Fitting an antibody Fv to a mycobacterial thioesterase domain-containing protein

This site asks a binder to cover exposed hydrophobic side chains while also accommodating the carboxylates and backbone polar groups that lie among them. It belongs to a thioesterase domain-containing protein from Mycobacteriaceae, and consists of a helical face flanked by strands and loops. All structures here are predicted, and each outcome reflects a computed score for the interface rather than a measurement.

Target sequence: MAHITTTVYLNEGEDHFFGFNTYAPARLHQAAHFDLELLHGAPADIVIPGALEIVFEQLNIARPQHSWALRYRLAGNRSLSVGDVVVLGETAWACAGVGWTPITADQLRAALPATR

Starting Fv: VH: QVQLVQSGAEVKKPGSSVKVSCKASGGIYVYLSDSWVRQAPGQGLEWMGWILPYFPRKNYAQKFQGRVIITADESSNTAYMELNSLKSEDTAVYYCAKRTEKATKELGFLTWTGLDIWGQGTMVTVSS VL: DIVLTQTPLSLPVSLGDQASISCRSSQSNLSGFRSIYRHWYLQKPGQSPKLLIYKTSNRESGVPDRFSGSGSGTDFTLKISRVEAEDLGVYFCSQDYFFSTFTFGAGTKLELK

Predicted starting complex, target first:
């Protein structure tokens, strides 16, 4: 395994910069979906912290180095920020001021448009 | 319990290169980055760069761009710093250091330290 | 880029004194509303630096509670409530934002009068 399937959701709440609200989440919309490259296969718990920070960096710099980050910027998306969500494989992570908060599948689903 | 053991002191001539190794031992560990910091005699700390061990991602300080190469061999738990085109002002102690993830999963966070694990340092002397 | 201005550069003390060391960052903006990580290290003679405080106010494991860190805006401070002989050495402030450069202050030598 040499990649992580990655989905980026942007928070539509006016106060998202205080963090993802796990009790009454604002709506999210999908802004990116891509595979994040690894040098080698490794257990997810080893690579998740680095993956989250690479995604954050690339979606916050003016001249990103990855095609998925270029596409994200060309689509007119704002920079990834506190309160936004990154899904790596089967786990979801809300951006916080000093790290990342895991969110459950139910919490993520509550923030997405109904699809049934 | 993780220890970083660096290769021994080196004496080099100007214009040559040095490659310092940094081997981690003492158990299985999770690290976010491998960093290198140097300290000239009587001077402060100078960050040189870092790499991520499982990603094609590196960041070098502007002062060292083009002269420094930081690598890691994950199979041997060893990081390397190579500094080329040595000058007398490169005389310093070279440290490897790691940033670890703080164990906050019980509290619902992933968060980071500063450089919380350091090697013993490698003296590199550049003289003619 | 980022400059950390550390004051004082030398701090002579008597054992039992309170000590305070300040650091000011030139970085004025947060990316994505995330906090900048700010830290303190102690280096004793002949030793590697040792992390004391990470992310402004968190003591590293094994650091005595006489050490405290605080910060507001671009300023952050290390305080020692009662200096002991083992606290002597050079203190460095630092900061980073995970993928930014790691920046160090010039150091403060805490030494006996």
């Amino acid at each position: 395994m040499a990649h992580i399937t990655t989905t980026v959701y942007l928070n539509e709440g006016e106060d998202h910069f205080f963090g993802f609200n796990t009790y009454a989440p604002a709506r999210l919309h999908q802004a990116a979906h891509f595979d994040l490259e690894l040098l080698h296969g490794a257990p997810a718990d080893i690579v998740i912290p680095g993956a989250l920070e690479i995604v954050f960096e690339q979606l916050n710099i003016a001249r990103p180095q990855h095609s998925w980050a270029l596409r994200y910027r060309l689509a007119g998306n704002r920079s990834l920020s506190v309160g936004d969500v990154v899904v790596l494989g089967e786990t979801a992570w809300a951006c916080a001021g000093v790290g990342w908060t895991p969110i459950t599948a139910d919490q993520l689903r509550a923030a997405l448009p109904a699809t049934r | 319990q993780v220890q970083l053991v660096q290769s021994g002191a080196e004496v080099k001539k100007p214009g040559s290169s040095v490659k310092v190794s940094c081997k981690a031992s003492g158990g299985i560990y999770v690290y976010l980055s491998d960093s290198w910091v140097r300290q000239a005699p009587g001077q402060g700390l100078e960050w040189m760069g870092w790499i991520l061990p499982y990603f094609p991602r590196k960041n070098y300080a502007q002062k060292f761009q083009g002269r420094v190469i930081i690598t890691a061999d994950e199979s041997s738990n060893t990081a390397y710093m190579e500094l080329n085109s040595l000058k007398s002002e490169d005389t310093a102690v070279y440290y490897c250091a790691k940033r670890t993830e703080k164990a906050t999963k019980e509290l619902g966070f992933l968060t980071w330290t500063g450089l919380d694990i350091w090697g013993q340092g490698t003296m590199v002397t550049v003289s003619s | 880029d980022i400059v950390l201005t550390q004051t004082p550069l030398s701090l002579p003390v008597s054992l039992g004194d309170q000590a305070s060391i300040s650091c000011r960052s030139s970085q004025s903006n947060l990316s994505g509303f995330r906090s900048i990580y700010r830290h303190w290290y102690l280096q004793k003679p002949g030793q590697s630096p040792k992390l004391l405080i990470y992310k402004t106010s968190n003591r590293e494991s094994g650091v005595p509670d006489r050490f405290s860190g605080s910060g507001s805006g671009t300023d952050f401070t290390l305080k020692i409530s009662r200096v002991e002989a083992e606290d002597l050495g050079v203190y460095f402030c630092s900061q980073d934002y995970f993928f930014s450069t790691f920046t160090f202050g010039a150091g403060t030598k805490l030494e006996l009068k």

Binder residues carry H: or L: for the heavy or light chain and are numbered sequentially along each chain; residues without a prefix are the target's. At the start, CDR-H2 lies between the strand bearing Leu38 and the helix bearing Gly50 and Ile54. CDR-H3 spans Pro49 and Trp100, while the light chain meets Glu53, Phe56 and the loops around Val82 and Gly97. This design is the current lead at the outset, and each variant is built on, and compared with, the lead of the moment.

H:F55Y/H:E101G/L:Y97H is far inferior by the score. In CDR-H2, H:Phe55 sits among Leu38, Val47, Gly50, Ala51 and Ile54. Tyrosine keeps most of that packing and hydrogen bonds to the backbone of Val47 and Ala51, which may not repay the cost of burying a hydroxyl. Meanwhile H:Gly101 gives up a faint contact with Pro49, L:His97 loses Phe56, and CDR-L1 releases Phe17, Asn60 and the Val82 backbone, so the cause could lie in either chain.

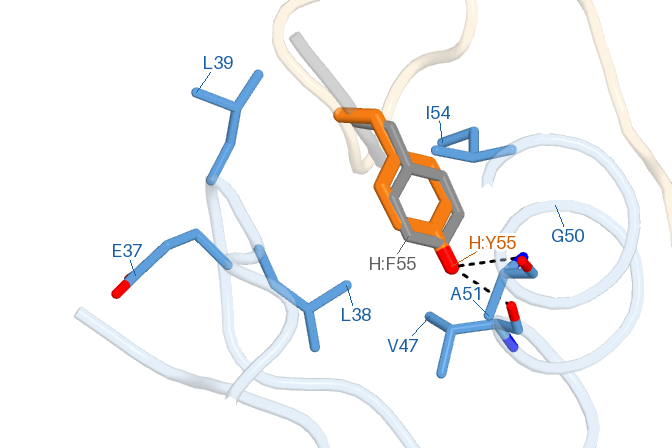
H:F55Y near Leu38, Val47, Ala51 and Ile54, with the old side chain gray, the new one orange and target residues blue. Here and below, any dashes link polar atoms that lie close in one sampled model; the description keeps to bonds found in a majority of the models.

H:R57V/L:S31D/L:G32M also scores as far inferior to the start. The original residues supply, respectively, a salt bridge to Glu57, a hydrogen bond to Asn60 and a backbone hydrogen bond to Val82. The variant cannot be placed reliably, so its contacts are unknown, though removing a positive charge and adding a negative one plausibly suits this acidic surface poorly.

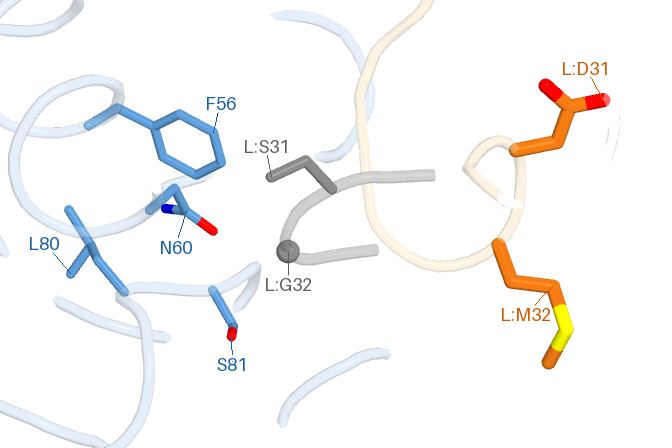
L:S31D/L:G32M overlaid on the earlier pose, beside Phe56, Asn60, Leu80 and Ser81.

H:Y54L/H:E101F/H:L110I is superior by the score and becomes the current lead. H:Leu54 keeps the backbone hydrogen bond to Leu39 and exchanges Ile46 for Leu38 and His40. In CDR-H3, H:Phe101 rests on Pro49, which the glutamate only grazed, and H:Ile110 adds Pro49 while retaining Trp93 and the backbone bond to Trp100. Covering the nonpolar proline ring is a likely benefit, although the three substitutions cannot be separated.

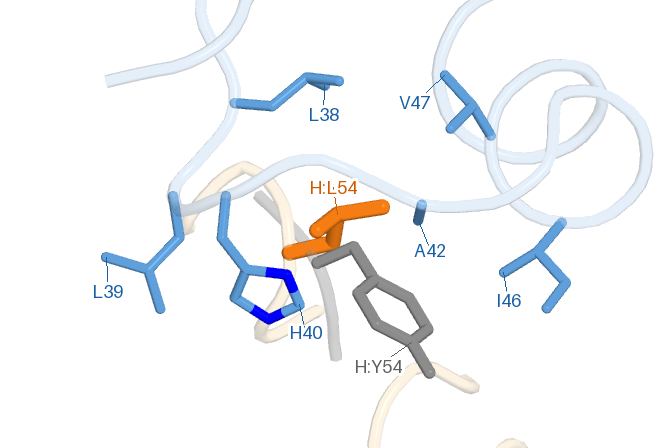
H:Y54L among Leu38, Leu39, His40, Ala42 and Val47.

With H:F55D/H:I110M/L:G32S, the score is far inferior. No dependable pose emerges to show what becomes of the contacts from H:Ile110 to Trp93 or from L:Gly32 to Val82. The aspartate is my main suspect, since it would bring a charge into the nonpolar hollow that H:Phe55 fills.

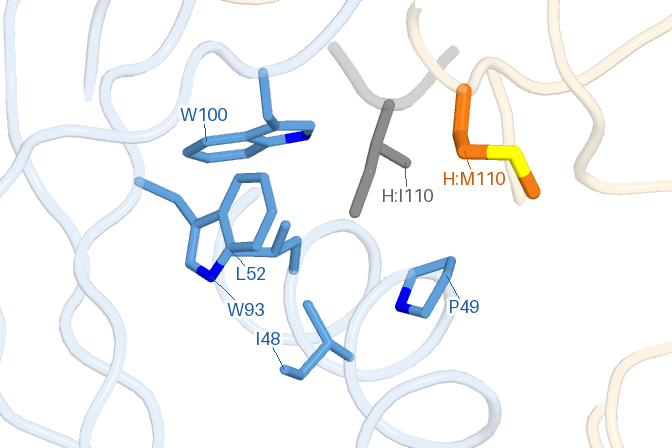
H:I110M overlaid on the earlier pose, near Pro49, Trp93 and Trp100.

H:A103R/L:F33G proves superior by the score, and both substitutions are carried forward. H:Ala103 has no persistent partner, whereas arginine reaches from CDR-H3 to form a salt bridge with Asp45. In CDR-L1, removing the phenyl ring sacrifices Phe17 and most of the contact with Val82, while neighboring L:Arg34 gains Gly97. The new charge pair, a more flexible loop, or both may outweigh the lost packing.

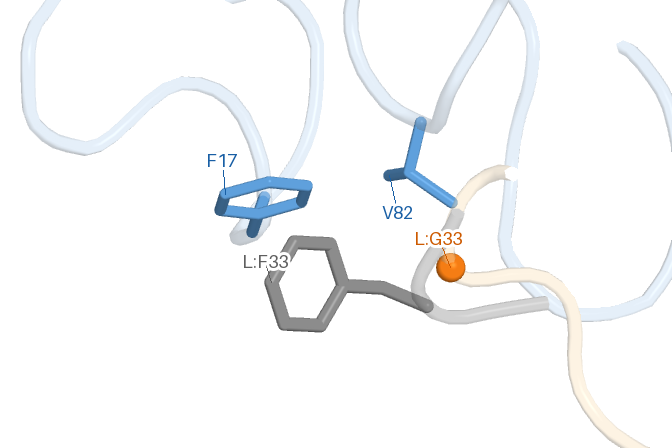
L:F33G beside Phe17 and Val82.

H:L54S/H:F55N/H:R57T, all in CDR-H2, is far inferior by the score. In the lead these residues cover the surface from Leu38 to Ile54, and H:Arg57 bonds to Glu57 and Gln65. The variant's placement is too uncertain to read, but making two adjacent hydrophobic residues small and polar probably strips the loop of its anchor.

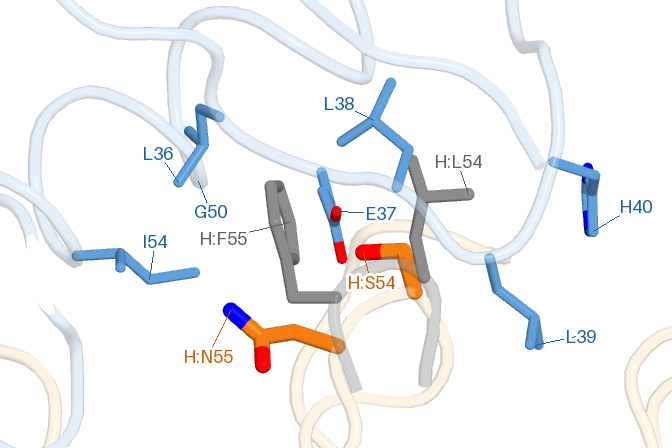
H:L54S/H:F55N overlaid on the earlier pose, near Leu38, His40, Gly50 and Ile54.

The score rates H:L54S/H:I110A far inferior as well. Both positions keep their backbone hydrogen bonds, to Leu39 and Trp100 respectively. However, serine abandons Leu38, His40, Ala42 and Val47, and alanine no longer reaches Pro49 or Trp93. Neighboring residues pick up some packing, but the backbone bonds seem insufficient without nonpolar bulk at one or both positions.

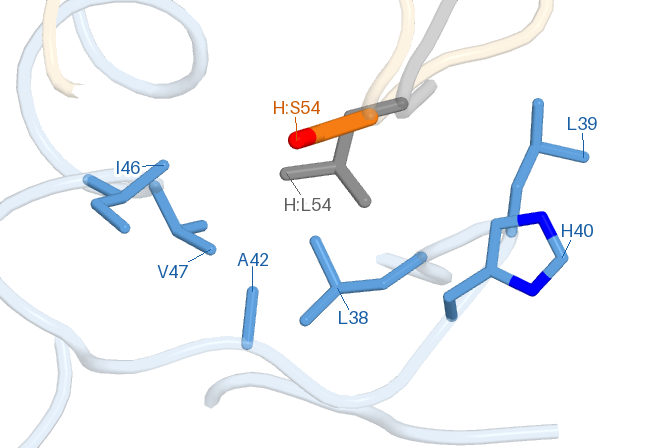
H:L54S with Leu38, Leu39, His40, Ala42 and Val47.

H:P53I/H:W112N is inferior by the score. In CDR-H3, H:Trp112 lies against Pro49 and Glu53 and hydrogen bonds to the Pro49 backbone; asparagine offers only a hydrogen bond to Glu53. H:Ile53 gains Ile46, but the pose shifts and the heavy chain loses packing at His40 and Ala42. Either losing the indole or removing the proline's restraint on CDR-H2 could drive that movement.

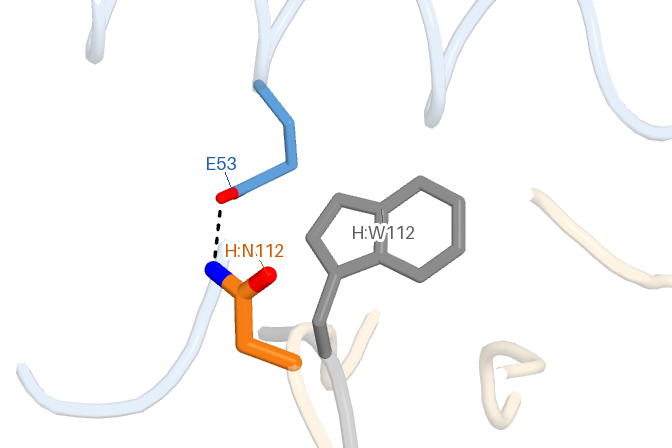
H:W112N beside Glu53, with the old binder overlaid on the new pose.

For H:F55L/H:R103F/L:S35N, the result is far inferior by the score. H:Leu55 holds only Ile54, leaving Leu38, Gly50 and Ala51, which suggests that hydrophobicity cannot replace the ring's reach and shape. H:Phe103 trades the Asp45 salt bridge for contact with Trp93. L:Asn35 keeps its backbone bond and adds packing against Gly97 and Val98, evidently without making up the difference.

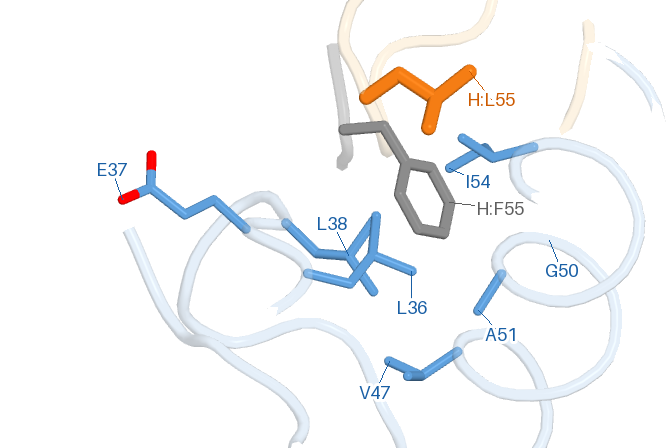
H:F55L among Leu38, Gly50, Ala51 and Ile54.

H:F109N/H:I110V/L:G32T leaves the score essentially unchanged and is not adopted. H:Phe109 lies across Ala96 and the stretch from Val98 to Thr101; asparagine instead hydrogen bonds to Thr101 and the backbone of Val98 and Trp100. H:Val110 preserves the isoleucine's contacts, and L:Thr32 adds Phe56 and Ser81 while still bonding to Val82. This stretch of the target may accept either packing or polar partners, although gains and losses could be cancelling.

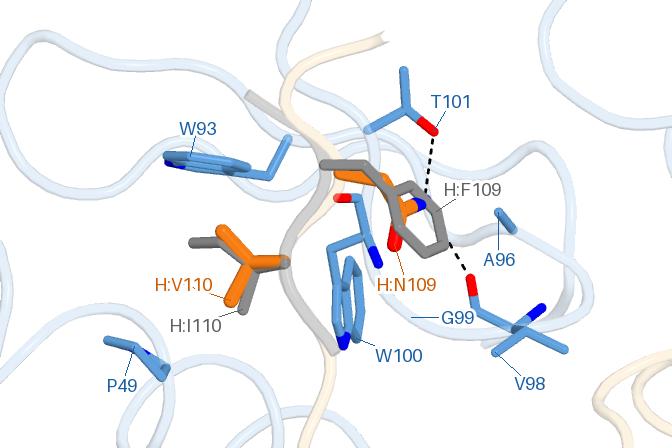
H:F109N/H:I110V with Pro49, Trp93, Val98, Trp100 and Thr101.

H:F55M/H:L107W comes out inferior by the score. Methionine retains Ile54 and reaches His66, but vacates Leu38, Gly50 and Ala51, and nearby packing at His40 and Ala42 is lost. In CDR-H3, H:Trp107 merely brushes Pro102, as leucine did, so the missing phenyl ring is the likelier cause.

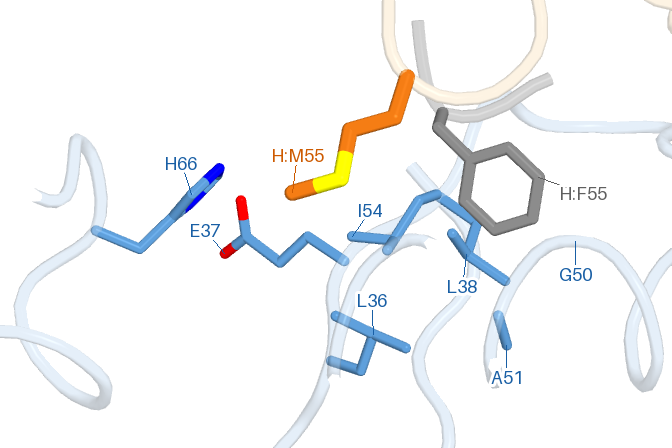
H:F55M near Leu38, Gly50, Ala51, Ile54 and His66.

H:F101Y/H:G108D/L:F99L scores about level with the current lead, which stays. H:Tyr101 still covers Pro49 and adds a hydrogen bond to the Asp45 backbone, while H:Asp108 settles against Pro102. In CDR-L3, leucine meets the same Glu53, Ile54 and Glu57 as phenylalanine. Existing packing is conserved, and the additions bring no evident net benefit.

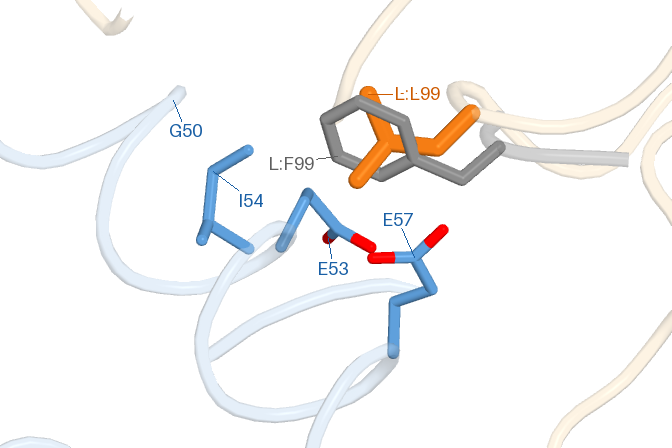
L:F99L against Gly50, Glu53, Ile54 and Glu57.

By the score, H:I110V/H:W112V/L:G32K is inferior. H:Val110 again keeps its contacts, which points to the other substitutions. H:Val112 loses Pro49 and scarcely reaches Glu53. L:Lys32 gives up the backbone bond to Val82, and the one between L:Ser35 and Gly97 disappears too, suggesting that CDR-L1 is less well seated.

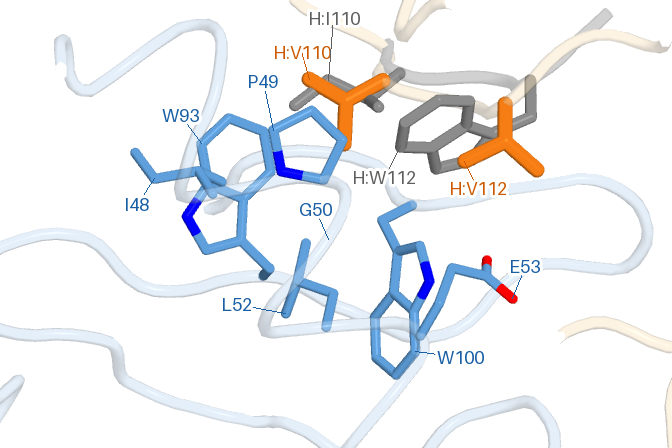
H:I110V/H:W112V with Pro49, Glu53, Trp93 and Trp100.

H:L52W/H:L54K/H:G108N is far inferior by the score. H:Trp52 and H:Asn108 firm up marginal contacts with Gly50 and Pro102, respectively. H:Lys54, though, touches only Leu39, losing both the backbone bond there and the leucine's packing against Leu38, His40, Ala42 and Val47. A charged side chain probably fits this largely nonpolar patch badly.

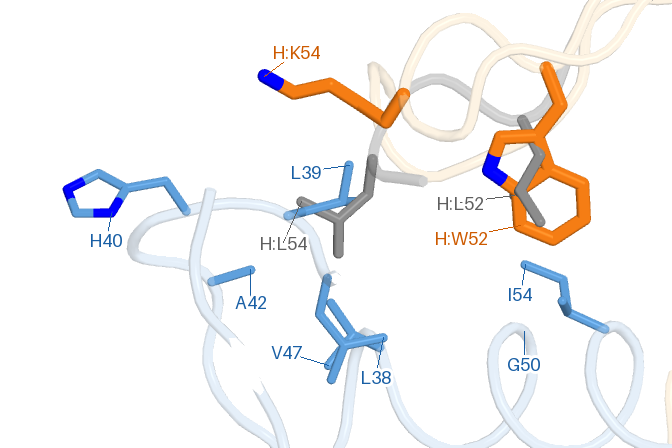
H:L52W/H:L54K near Leu38, Leu39, His40, Val47 and Gly50.

H:L52F/H:P56I/L:F98P is superior by the score and takes over as the current lead. H:Phe52 lies against Gly50, where the lack of a side chain lets a ring approach the helix. H:Ile56 reaches Met1 and Leu39, whereas the lead's proline has no stable contact, and H:Phe55 gains Val47. L:Pro98 keeps the contact with Glu53. A broader hydrophobic face on CDR-H2 is a reasonable explanation, though the light-chain proline may also help.

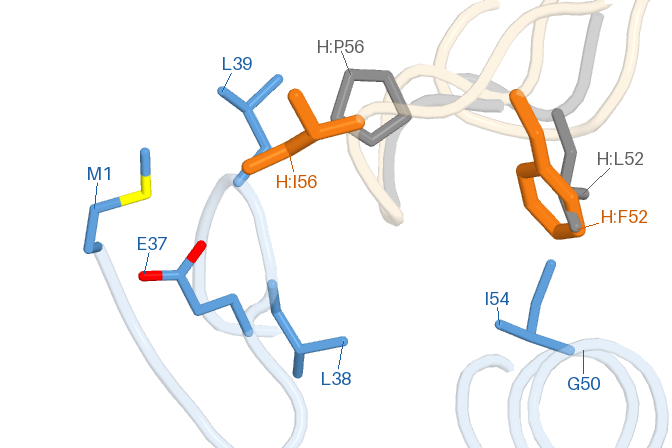
H:L52F/H:P56I with Met1, Leu39, Gly50 and Ile54.

The variant H:R57T/H:W112R/L:G32T/L:S35E is superior by the score, so all four substitutions are kept. H:Thr57 exchanges its bonds to Glu57 and Gln65 for packing against Ile54 and a hydrogen bond to His66. H:Arg112 gives up Pro49 but lies along Glu53 and forms a salt bridge with it, offering length and charge that asparagine and valine lacked. L:Thr32 and L:Glu35 preserve their backbone bonds while adding packing, the former with Ser81 and the latter with Gly97 and Val98. Their individual shares are unresolved.

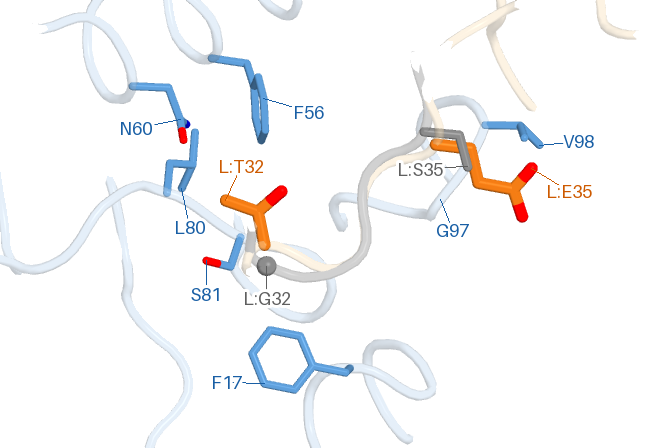
L:G32T/L:S35E near Phe56, Ser81, Gly97 and Val98.

H:F55T/L:Y37L scores as inferior to that lead. H:Phe55 by now touches Leu36, Leu38, Val47, Gly50, Ala51 and Ile54, of which threonine retains only Leu36. In CDR-L1, leucine cannot make the tyrosine's hydrogen bonds to the backbone of Val98 and Gly99, and hardly meets Val98 at all. Both losses probably contribute.

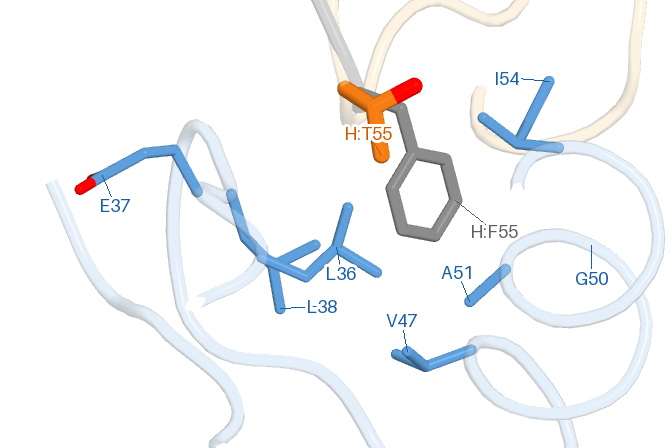
H:F55T among Leu36, Leu38, Val47, Ala51 and Ile54.

The best design overall is the lead produced by H:R57T/H:W112R/L:G32T/L:S35E, which also carries H:Y54L/H:E101F/H:L110I, H:A103R/L:F33G and H:L52F/H:P56I/L:F98P. It is far superior to the start by the score, and its interface is predicted with confidence.

Final Fv: VH: QVQLVQSGAEVKKPGSSVKVSCKASGGIYVYLSDSWVRQAPGQGLEWMGWIFPLFITKNYAQKFQGRVIITADESSNTAYMELNSLKSEDTAVYYCAKRTFKRTKELGFITRTGLDIWGQGTMVTVSS VL: DIVLTQTPLSLPVSLGDQASISCRSSQSNLSTGREIYRHWYLQKPGQSPKLLIYKTSNRESGVPDRFSGSGSGTDFTLKISRVEAEDLGVYFCSQDYPFSTFTFGAGTKLELK

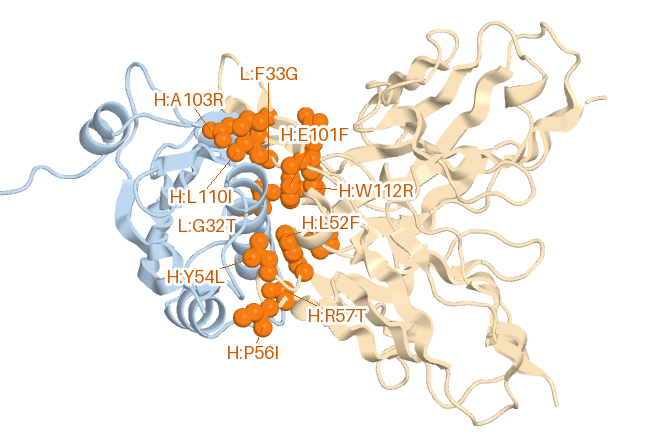
The final complex, with the target pale blue, the binder pale orange and side chains that differ from the start as orange spheres.

The predictions favor, above all, a hydrophobic CDR-H2 between the target's Leu38 strand and the helix carrying Gly50 and Ile54. That means H:Phe55 and H:Leu54, supported by H:Phe52 and H:Ile56. In CDR-H3 they favor covering Pro49 and Trp93, with an aromatic ring at H:101 and isoleucine or valine at H:110. Glu53 is best met by long cationic side chains, H:Arg112 and L:Arg34. The Asp45 salt bridge from H:Arg103 is not among the final contacts and looks less central.

Around this core, the preferred models keep hydrogen bonds to the target backbone at Leu39, Val82 and Gly97 through Trp100, with glycine or threonine at L:32 and tyrosine at L:37. H:109 and L:99 appear more permissive. The changes to avoid are replacing H:Phe55, putting a small polar or charged residue at H:54, and shortening H:112. Every variant with one of these is inferior by the score, although each also carries other substitutions, so these preferences are inferences from recurring patterns.